Mutations in a nanobody directed at a Sushi domain-containing protein

A loop tyrosine, preceded in the chain by a lysine and an arginine, marks the site considered here on the target, a Sushi domain-containing protein from Boreoeutheria. The binder is a 117-residue nanobody, numbered sequentially rather than by an antibody scheme. All structures and outcomes below are computed predictions that no measurement has verified.

Target sequence: MFNKSNNILFLDPKEKCGPPPAIDNGDMTTFPTSEYAPGSSVEYQCQSLYVLEGNKVITCRYGQWSEPPKCLDVCIVSEETMKKHNIQLGWSSKKKRYFQTRETVQFQCNSGYRRQTSQQTFRATCWDGKLTYPVCK

Starting nanobody: QVQLQESGGGLVQAGGSLRLSCKASGINRRRFVVTWYRQAPGKERELVALIVGSKKAFTVDSVKGRFTISRDNVQNTVYLEMNNLKPEDTAVYYCNADNGALGLDYWGQGTQVTVSS

A model of the two together, with the target as the first chain:
């Protein structure tokens, strides 16, 4: 006993949206309201040093918001890992311990240690809070 | 027009505690990366702790477990809670705010912390 049901989804172009979605490490530039008319737009911005990926403006259509952006994470250099790997920050990186996505972090071996991983690993690139550390022994 | 004002320094005996404040004014709706540095006489300025955004904190090994950095977004203030202070913590403490723009950051005037033995 069964009939194929007639589930027709009807998108209402006049349907309002609720509050826009929250994003990690970023905020809307305006305070959210409870309802938004179709065609409404809101803008996001990331907190300092987080890198925006995607569209900073989203639009309400058919009761749904378009995809919000991401705020790509900051890398903070792990002193524990540097100790374990017998490395330190190189000259160009010694000033600070935090890096944006796409920034290069330069390492060097501690005195008395030699590179175990390839030379290119000593110029590491931060991506979304992740950093691959070279090794010296 | 961003201005940073440190406060909360002073003279304290070894083992004591202080809470430093870094209050920002001049309105900027983006949260800055705030870093605490310190500089003892005759030494280079060194990083102590930093906070990125609302919750991502870091402290250097020499103060780990003793110092805690936090942020009050409502009052636009960053705190450095310093516990179990030692004479080697004696320095002028500075806050620095970095908004991610190329080369543009802001410094406070500093607050003296003196830890007597």
């Amino acid at each position: 006993m069964f009939n194929k049901s007639n589930n027709i989804l009807f998108l209402d172009p006049k349907e309002k949206c609720g509050p826009p979605p929250a994003i990690d490490n970023g905020d809307m530039t305006t305070f959210p309201t409870s309802e938004y008319a179709p065609g409404s737009s809101v803008e996001y911005q990331c907190q300092s040093l987080y890198v925006l990926e995607g569209n900073k403006v989203i639009t309400c259509r058919y009761g749904q918001w378009s995809e919000p952006p991401k705020c790509l994470d900051v890398c903070i250099v792990s002193e524990e890992t540097m100790k374990k790997h017998n490395i330190q920050l190189g000259w160009s990186s010694k000033k600070k311990r935090y890096f944006q996505t796409r920034e290069t972090v330069q390492f060097q071996c501690n005195s008395g240690y030699r590179r175990q991983t390839s030379q290119q690993t000593f110029r590491a690139t931060c991506w979304d809070g992740k950093l691959t550390y070279p090794v010296c022994k | 027009q961003v201005q940073l004002q440190e406060s909360g320094g002073g003279l304290v005996q070894a083992g004591g505690s202080l809470r430093l404040s870094c209050k920002a004014s001049g309105i900027n709706r983006r949260r800055f990366v705030v870093t605490w540095y310190r500089q003892a006489p005759g030494k280079e300025r060194e990083l102590v702790a930093l906070i990125v955004g609302s919750k991502k904190a870091f402290t250097v090994d020499s103060v780990k477990g003793r110092f805690t950095i936090s942020r009050d977004n409502v009052q636009n203030t960053v705190y450095l809670e310093m516990n179990n202070l030692k004479p080697e913590d004696t320095a002028v403490y500075y806050c620095n705010a970095d908004n991610g723009a190329l080369g543009l950051d802001y410094w406070g005037q500093g607050t003296q912390v003196t830890v007597s033995s």

In the starting design, which is the first baseline, target Tyr98 lies against binder Val33 and Leu50 and hydrogen-bonds to binder Asp98. The nanobody's CDR2 covers target Tyr50, Val74 and Ile76. Mutations are always in the binder.

The first variant combines Gly100→Asp and Ala101→Tyr in CDR3. The glycine grazes target Leu49 and Gln100, and the alanine has no stable contact. This variant is predicted to bind much more strongly and becomes the baseline. In a shifted pose, Asp100 forms a salt bridge with target Lys96 and a backbone hydrogen bond to target Tyr98. Binder Tyr101 rests against target Leu49, Tyr98, Gln100 and Glu103, hydrogen-bonding to Lys96, Glu103 and the Gln100 backbone. Binder Thr35 and Tyr37 also gain hydrogen bonds to target Arg97. Charge pairing and aromatic packing may both contribute.

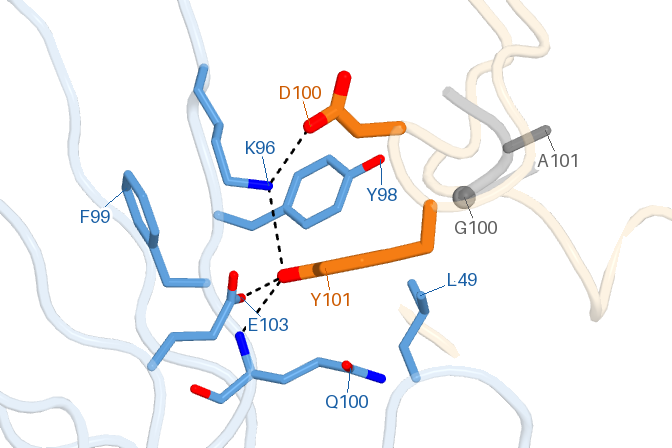
Gly100→Asp and Ala101→Tyr near target Lys96, Tyr98 and Glu103, with the old binder laid onto the new pose, old side chains gray, new ones orange and target residues blue. The close-ups each come from a single predicted structure, whose polar contacts are dashed; the text counts only contacts that most of the models share.

Arg31→Tyr, Asp98→Asn, Asp100→Pro and Tyr101→Arg come next. Binder Arg31 brushes target Ser48, the aspartates pair with target Arg97 and Lys96, and the tyrosine makes the contacts just described. Following these mutations, predicted binding is greatly reduced. The pose moves and Tyr31 reaches target Asp27 and Gln45 through Gln47, but both CDR3 salt bridges vanish and Arg101 finds no lasting partner. The CDR3 losses probably outweigh the CDR1 gains.

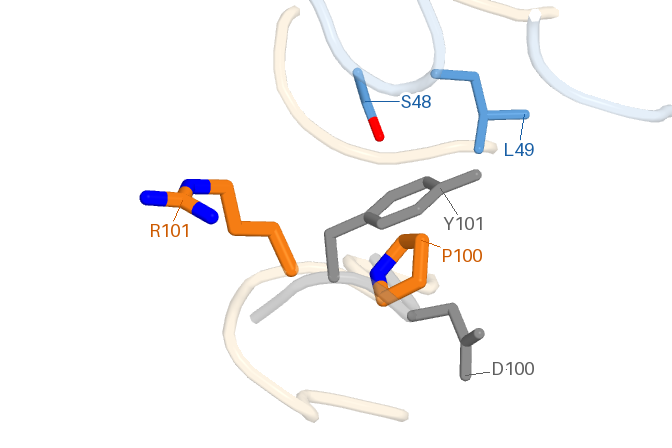
Tyr101→Arg and Asp100→Pro near target Ser48 and Leu49, with the old binder laid onto the new pose.

Val52→Ile enlarges a CDR2 residue that touches target Leu49, Tyr50 and Val74. The mutant shows enhanced binding in the model and becomes the baseline. Isoleucine keeps those contacts and adds target Ile76 and Tyr98, while binder Lys56 gains a hydrogen bond to the target Val74 backbone. The extra carbon appears to fill this hydrophobic patch more fully.

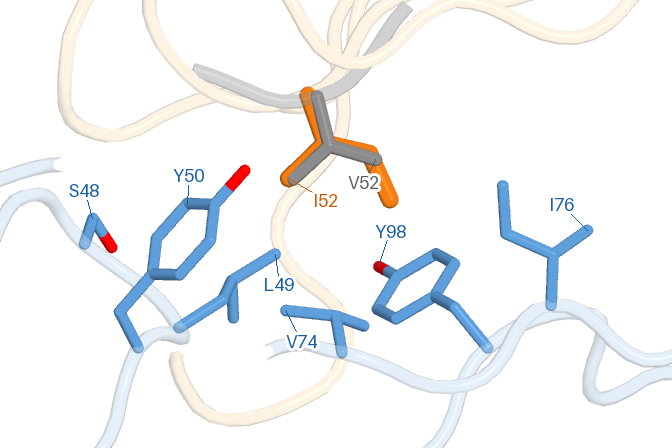
Val52→Ile among target Leu49, Tyr50, Val74, Ile76 and Tyr98.

Arg30→Asn and Lys56→Val replace residues salt-bridged to target Asp27 and Asp73, respectively. In this variant, recognition of the target is predicted to be poorer. Asn30 only skims target Gln47, and Val56 retains just target Ile76. A short, uncharged valine cannot reproduce the lysine's bonds to target Asp73 and Val74, which likely explains the decline.

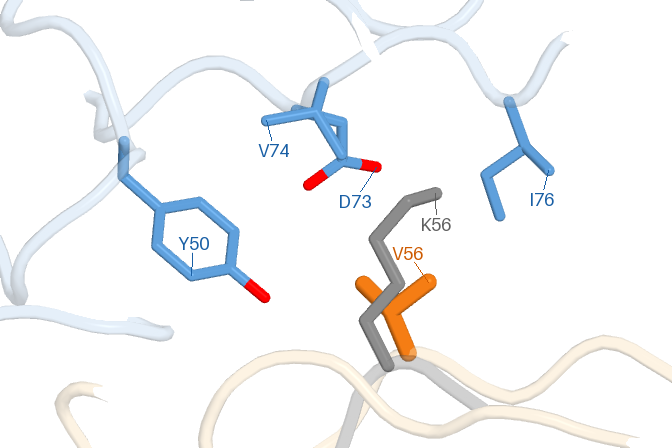
Lys56→Val beside target Asp73, Val74 and Ile76.

Another variant carries Arg30→Tyr, Ile52→Phe, Phe58→Gln and Asn99→Ser. In the baseline, these positions respectively meet target Asp27, the hydrophobic patch, target Ile76 and Ser78, and target Ser48. The variant is expected to bind far less strongly. The model cannot place it reliably, so crowding by phenylalanine at position 52 is only a conjecture.

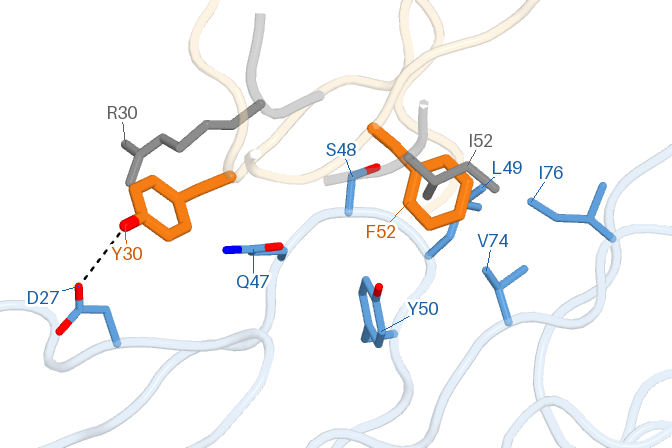
Ile52→Phe and Arg30→Tyr with target Asp27, Leu49, Tyr50 and Val74.

Leu50→Gln and Gly53→Trp alter CDR2 residues in light contact with the target, while the accompanying Lys56→Asp and Asp100→Asn alter the partners of target Asp73 and Lys96. After these mutations, computed binding falls sharply. No dependable pose emerges. Placing an acid near target Asp73 could be repulsive, although no single mutation can be blamed.

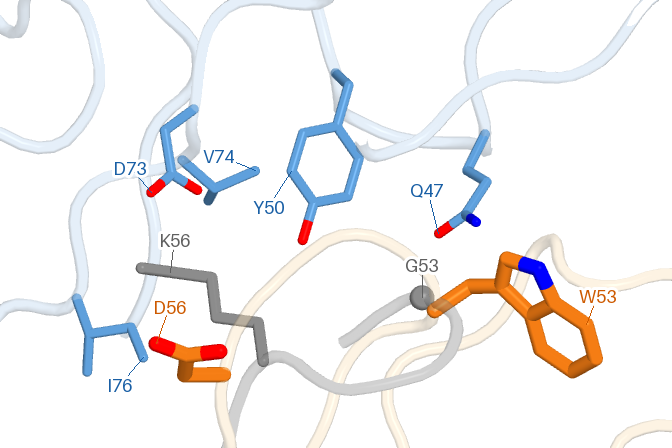
Lys56→Asp and Gly53→Trp near target Gln47, Tyr50 and Asp73, with the variant laid onto the baseline pose.

Ser54→Gly and Tyr101→His change a serine hydrogen-bonded to target Gln47 and the tyrosine lying between target Leu49 and Glu103. The mutant has greatly diminished binding in the model. Both new residues make only glancing contact, and the hydrogen bonds of binder Lys56 and Asn99 lapse. Histidine may be too short to reach the tyrosine's partners, and losing the serine may add to the cost.

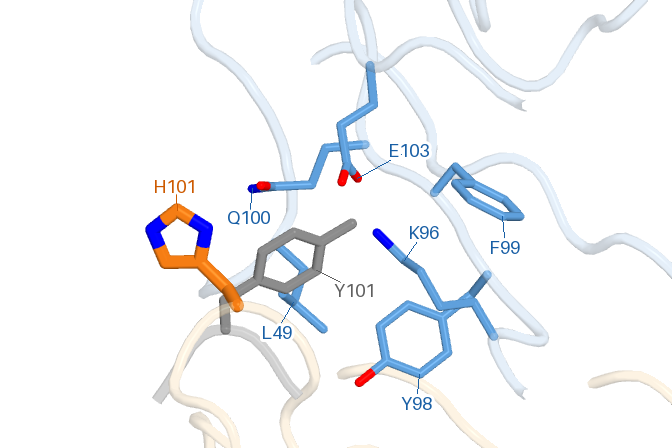
Tyr101→His with target Leu49, Lys96, Tyr98, Gln100 and Glu103.

Phe58→Tyr is paired with Asp100→Pro. The phenylalanine lies on target Ile76 and Ser78, and the aspartate bonds to target Lys96 and Tyr98. In this variant, modelled recognition is poorer. Tyr58 hydrogen-bonds to target Arg97, but binder Thr35 and Tyr37 no longer do. Proline still touches target Lys96 and Tyr98, yet has neither a charge nor a backbone NH, making it the likelier cause.

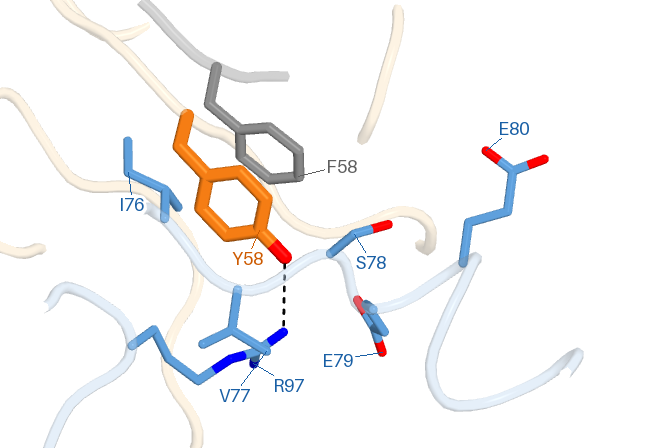
Phe58→Tyr near target Ile76, Ser78, Glu80 and Arg97.

Asn96→Glu changes a residue at the fringe of target Arg97, and Tyr101→Phe changes the one hydrogen-bonded to target Lys96 and Glu103. The double variant is predicted to bind much more weakly. Its placement is too uncertain for contacts to explain this. The missing hydroxyl could matter, as could a new acid close to binder Asp98.

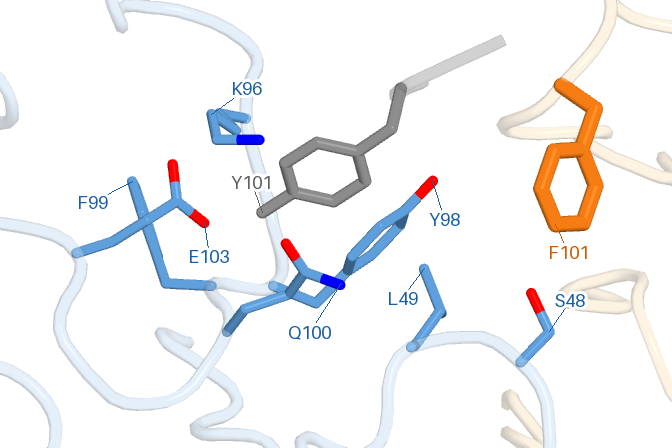
Tyr101→Phe near target Lys96, Tyr98 and Glu103, with the variant laid onto the baseline pose.

Arg30→Glu reverses the charge of the CDR1 residue paired with target Asp27. Following this mutation, predicted binding is essentially unaltered, and the baseline keeps arginine. Glu30 merely brushes target Ser48. The salt bridge thus seems dispensable, which points to Lys56→Val as the costly half of the earlier pair with Arg30→Asn.

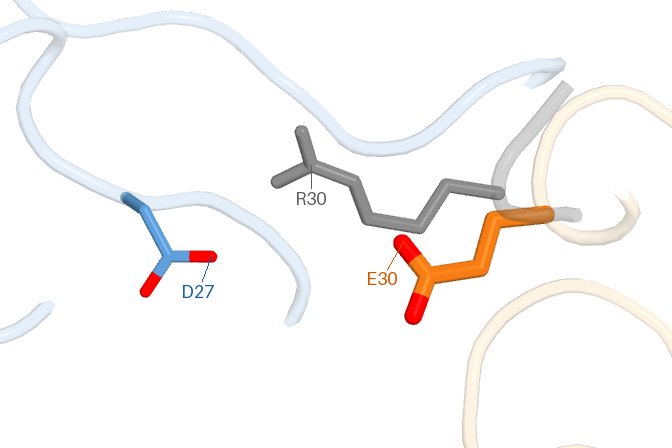
Arg30→Glu with target Asp27.

Ile52→Met and Gly53→Val replace the residue on the hydrophobic patch and its neighbor, which lightly touches target Gln47 and Tyr50. The mutant's expected binding is diminished. Met52 misses target Ile76 and Tyr98, Val53 has no stable contact, and binder Ser54 loses its bonds to target Gln47. Methionine may fit less snugly, or valine may distort the loop.

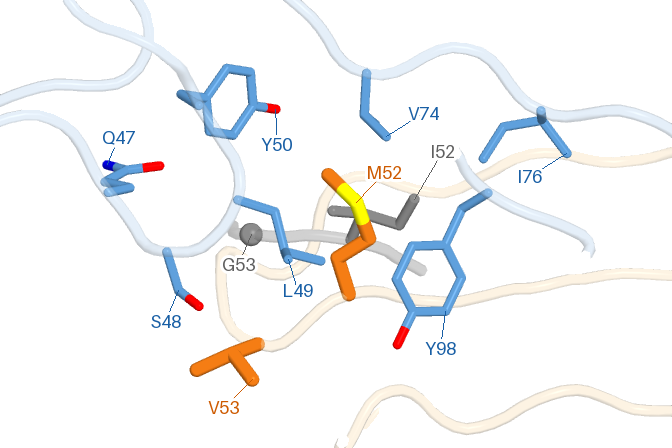
Ile52→Met and Gly53→Val with target Gln47, Tyr50, Val74, Ile76 and Tyr98.

Val33→Ser, Leu50→Ile, Ile52→Leu and Tyr101→Val are made together. The original valine, isoleucine and tyrosine all touch target Tyr98, while the leucine grazes target Ile76 and Arg97. In this variant, computed recognition is weaker. The pose shifts and Ile50 packs more extensively, but Ser33 makes little contact, Leu52 misses target Tyr50 and Ile76, and Val101 has no consistent partner. New framework contacts with target Glu79, Glu80 and Arg97 may partly offset these losses.

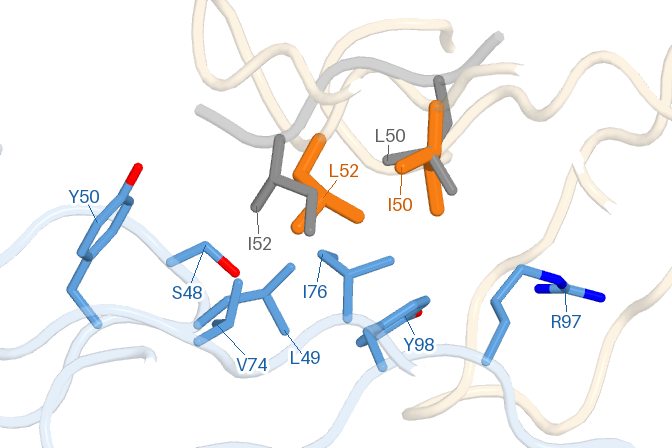
Ile52→Leu and Leu50→Ile among target Leu49, Val74, Ile76, Arg97 and Tyr98.

Arg29→Leu, Arg31→Tyr, Ala57→Thr and Phe58→Tyr span CDR1 and CDR2. Binder Arg29 and Ala57 have no stable contacts, Arg31 skims target Ser48, and Phe58 lies on target Ile76 and Ser78. This variant is predicted to bind more strongly and becomes the baseline. Tyr58 keeps the ring's packing and adds a hydrogen bond to target Glu80, while the Tyr31 backbone bonds to target Ser48. Leu29 and Thr57 remain unengaged, and binder Arg30 loses its salt bridge. The tyrosines are plausible contributors, though neither is tested alone.

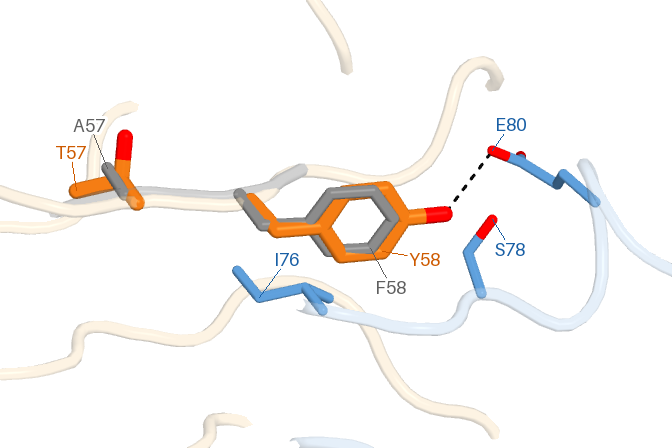
Phe58→Tyr and Ala57→Thr with target Ile76, Ser78 and Glu80.

Thr35→Trp and Tyr101→Ser replace a threonine hydrogen-bonded to target Arg97 and the ring lying against target Leu49 and Tyr98. Following these mutations, modelled binding is greatly reduced. No reliable pose is found, leaving the cause open. Tryptophan may crowd the target arginine, and serine is probably too small to stand in for tyrosine.

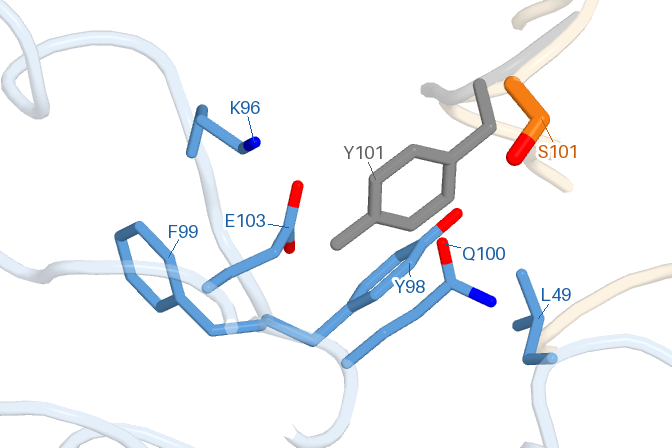
Tyr101→Ser with target Leu49, Lys96, Tyr98 and Glu103.

Val33→Phe and Leu50→Tyr introduce rings where valine touches target Tyr98 and leucine brushes target Ile76 and Arg97. The mutant's predicted binding is severely diminished. Both rings reach target Ile76, but binder Ile52 loses that contact and binder Ser54 no longer bonds to target Gln47. The added bulk seems to displace CDR2.

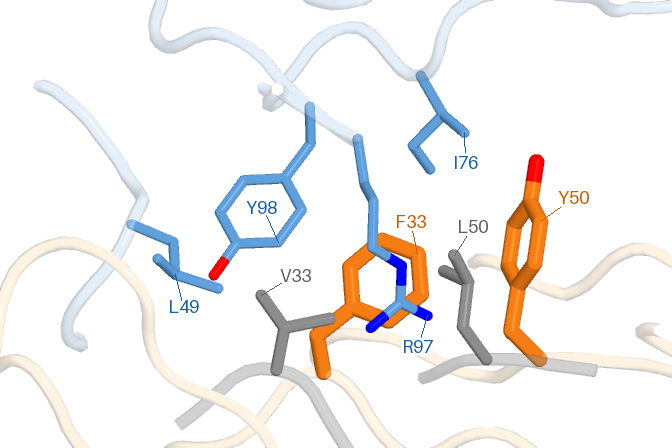
Val33→Phe and Leu50→Tyr near target Leu49, Ile76, Arg97 and Tyr98.

Asp98→Ala and Asn99→Ile alter adjacent CDR3 residues. The aspartate forms a salt bridge with target Arg97 and a hydrogen bond with target Tyr98, whereas the asparagine sits loosely by target Ser48, Leu49 and Tyr98. In this variant, recognition is expected to be far poorer. Both replacements make only faint contact, and binder Tyr58 trades its bond to target Glu80 for one to target Glu79. Loss of the carboxylate is the likeliest explanation.

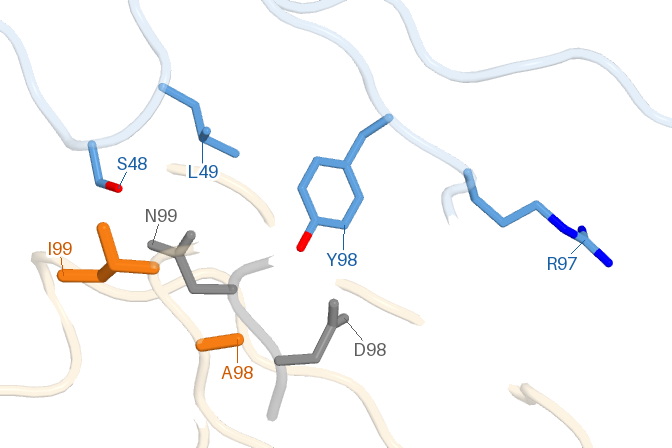
Asp98→Ala and Asn99→Ile with target Ser48, Leu49, Arg97 and Tyr98.

Leu50→Arg and Asp100→Gly change the leucine near target Arg97 and the aspartate paired with target Lys96. The variant is predicted to bind much less strongly. The model settles on no trustworthy pose, but both mutations make the binder more positive opposite these basic residues, which may disfavor association.

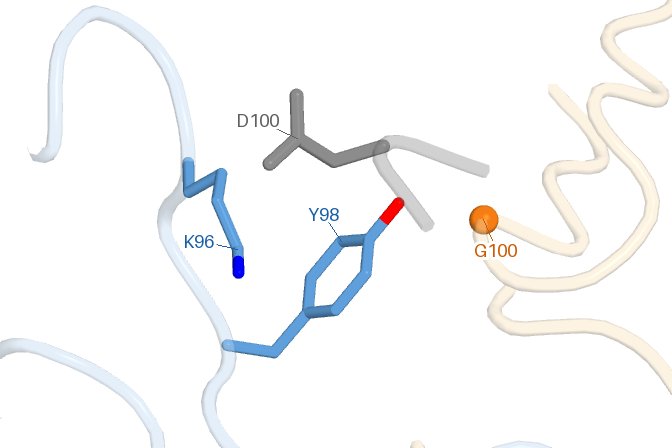
Asp100→Gly beside target Lys96 and Tyr98.

The best design overall carries Arg29→Leu, Arg31→Tyr, Val52→Ile, Ala57→Thr, Phe58→Tyr, Gly100→Asp and Ala101→Tyr. Its interface is modelled with confidence, and it is predicted to bind far better than the starting nanobody.

Final sequence: QVQLQESGGGLVQAGGSLRLSCKASGINLRYFVVTWYRQAPGKERELVALIIGSKKTYTVDSVKGRFTISRDNVQNTVYLEMNNLKPEDTAVYYCNADNDYLGLDYWGQGTQVTVSS

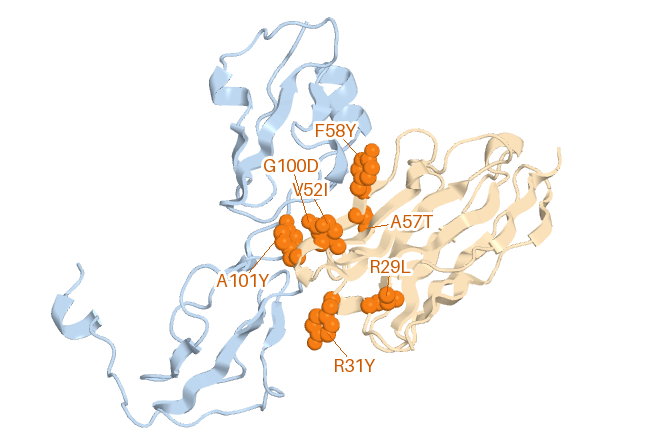
The final complex, with the target pale blue, the binder pale orange and side chains that differ from the start as orange spheres.

The predictions favor a binder that surrounds target Tyr98 and complements the basic residues before it. In CDR3, this means aspartates at 98 and 100 for target Arg97 and Lys96, and a tyrosine at 101 that both packs and hydrogen-bonds. Every variant replacing one of these fares worse, although each also carries other mutations. Binder Thr35 and Tyr37 supply further hydroxyls for target Arg97.

In CDR2, the model prefers isoleucine at 52 against target Leu49, Val74 and Ile76, the only gain traced to a single mutation. It also appears to favor serine at 54 for target Gln47, lysine at 56 for target Asp73, and an aromatic ring at 58 over target Ile76, where tyrosine can also reach target Glu80. The charge at binder position 30 seems to matter little. The predictions disfavor combinations that put bulky side chains at binder positions 33, 35, 50 or 53, replace Ile52, or remove the charges facing target Asp73, Lys96 and Arg97.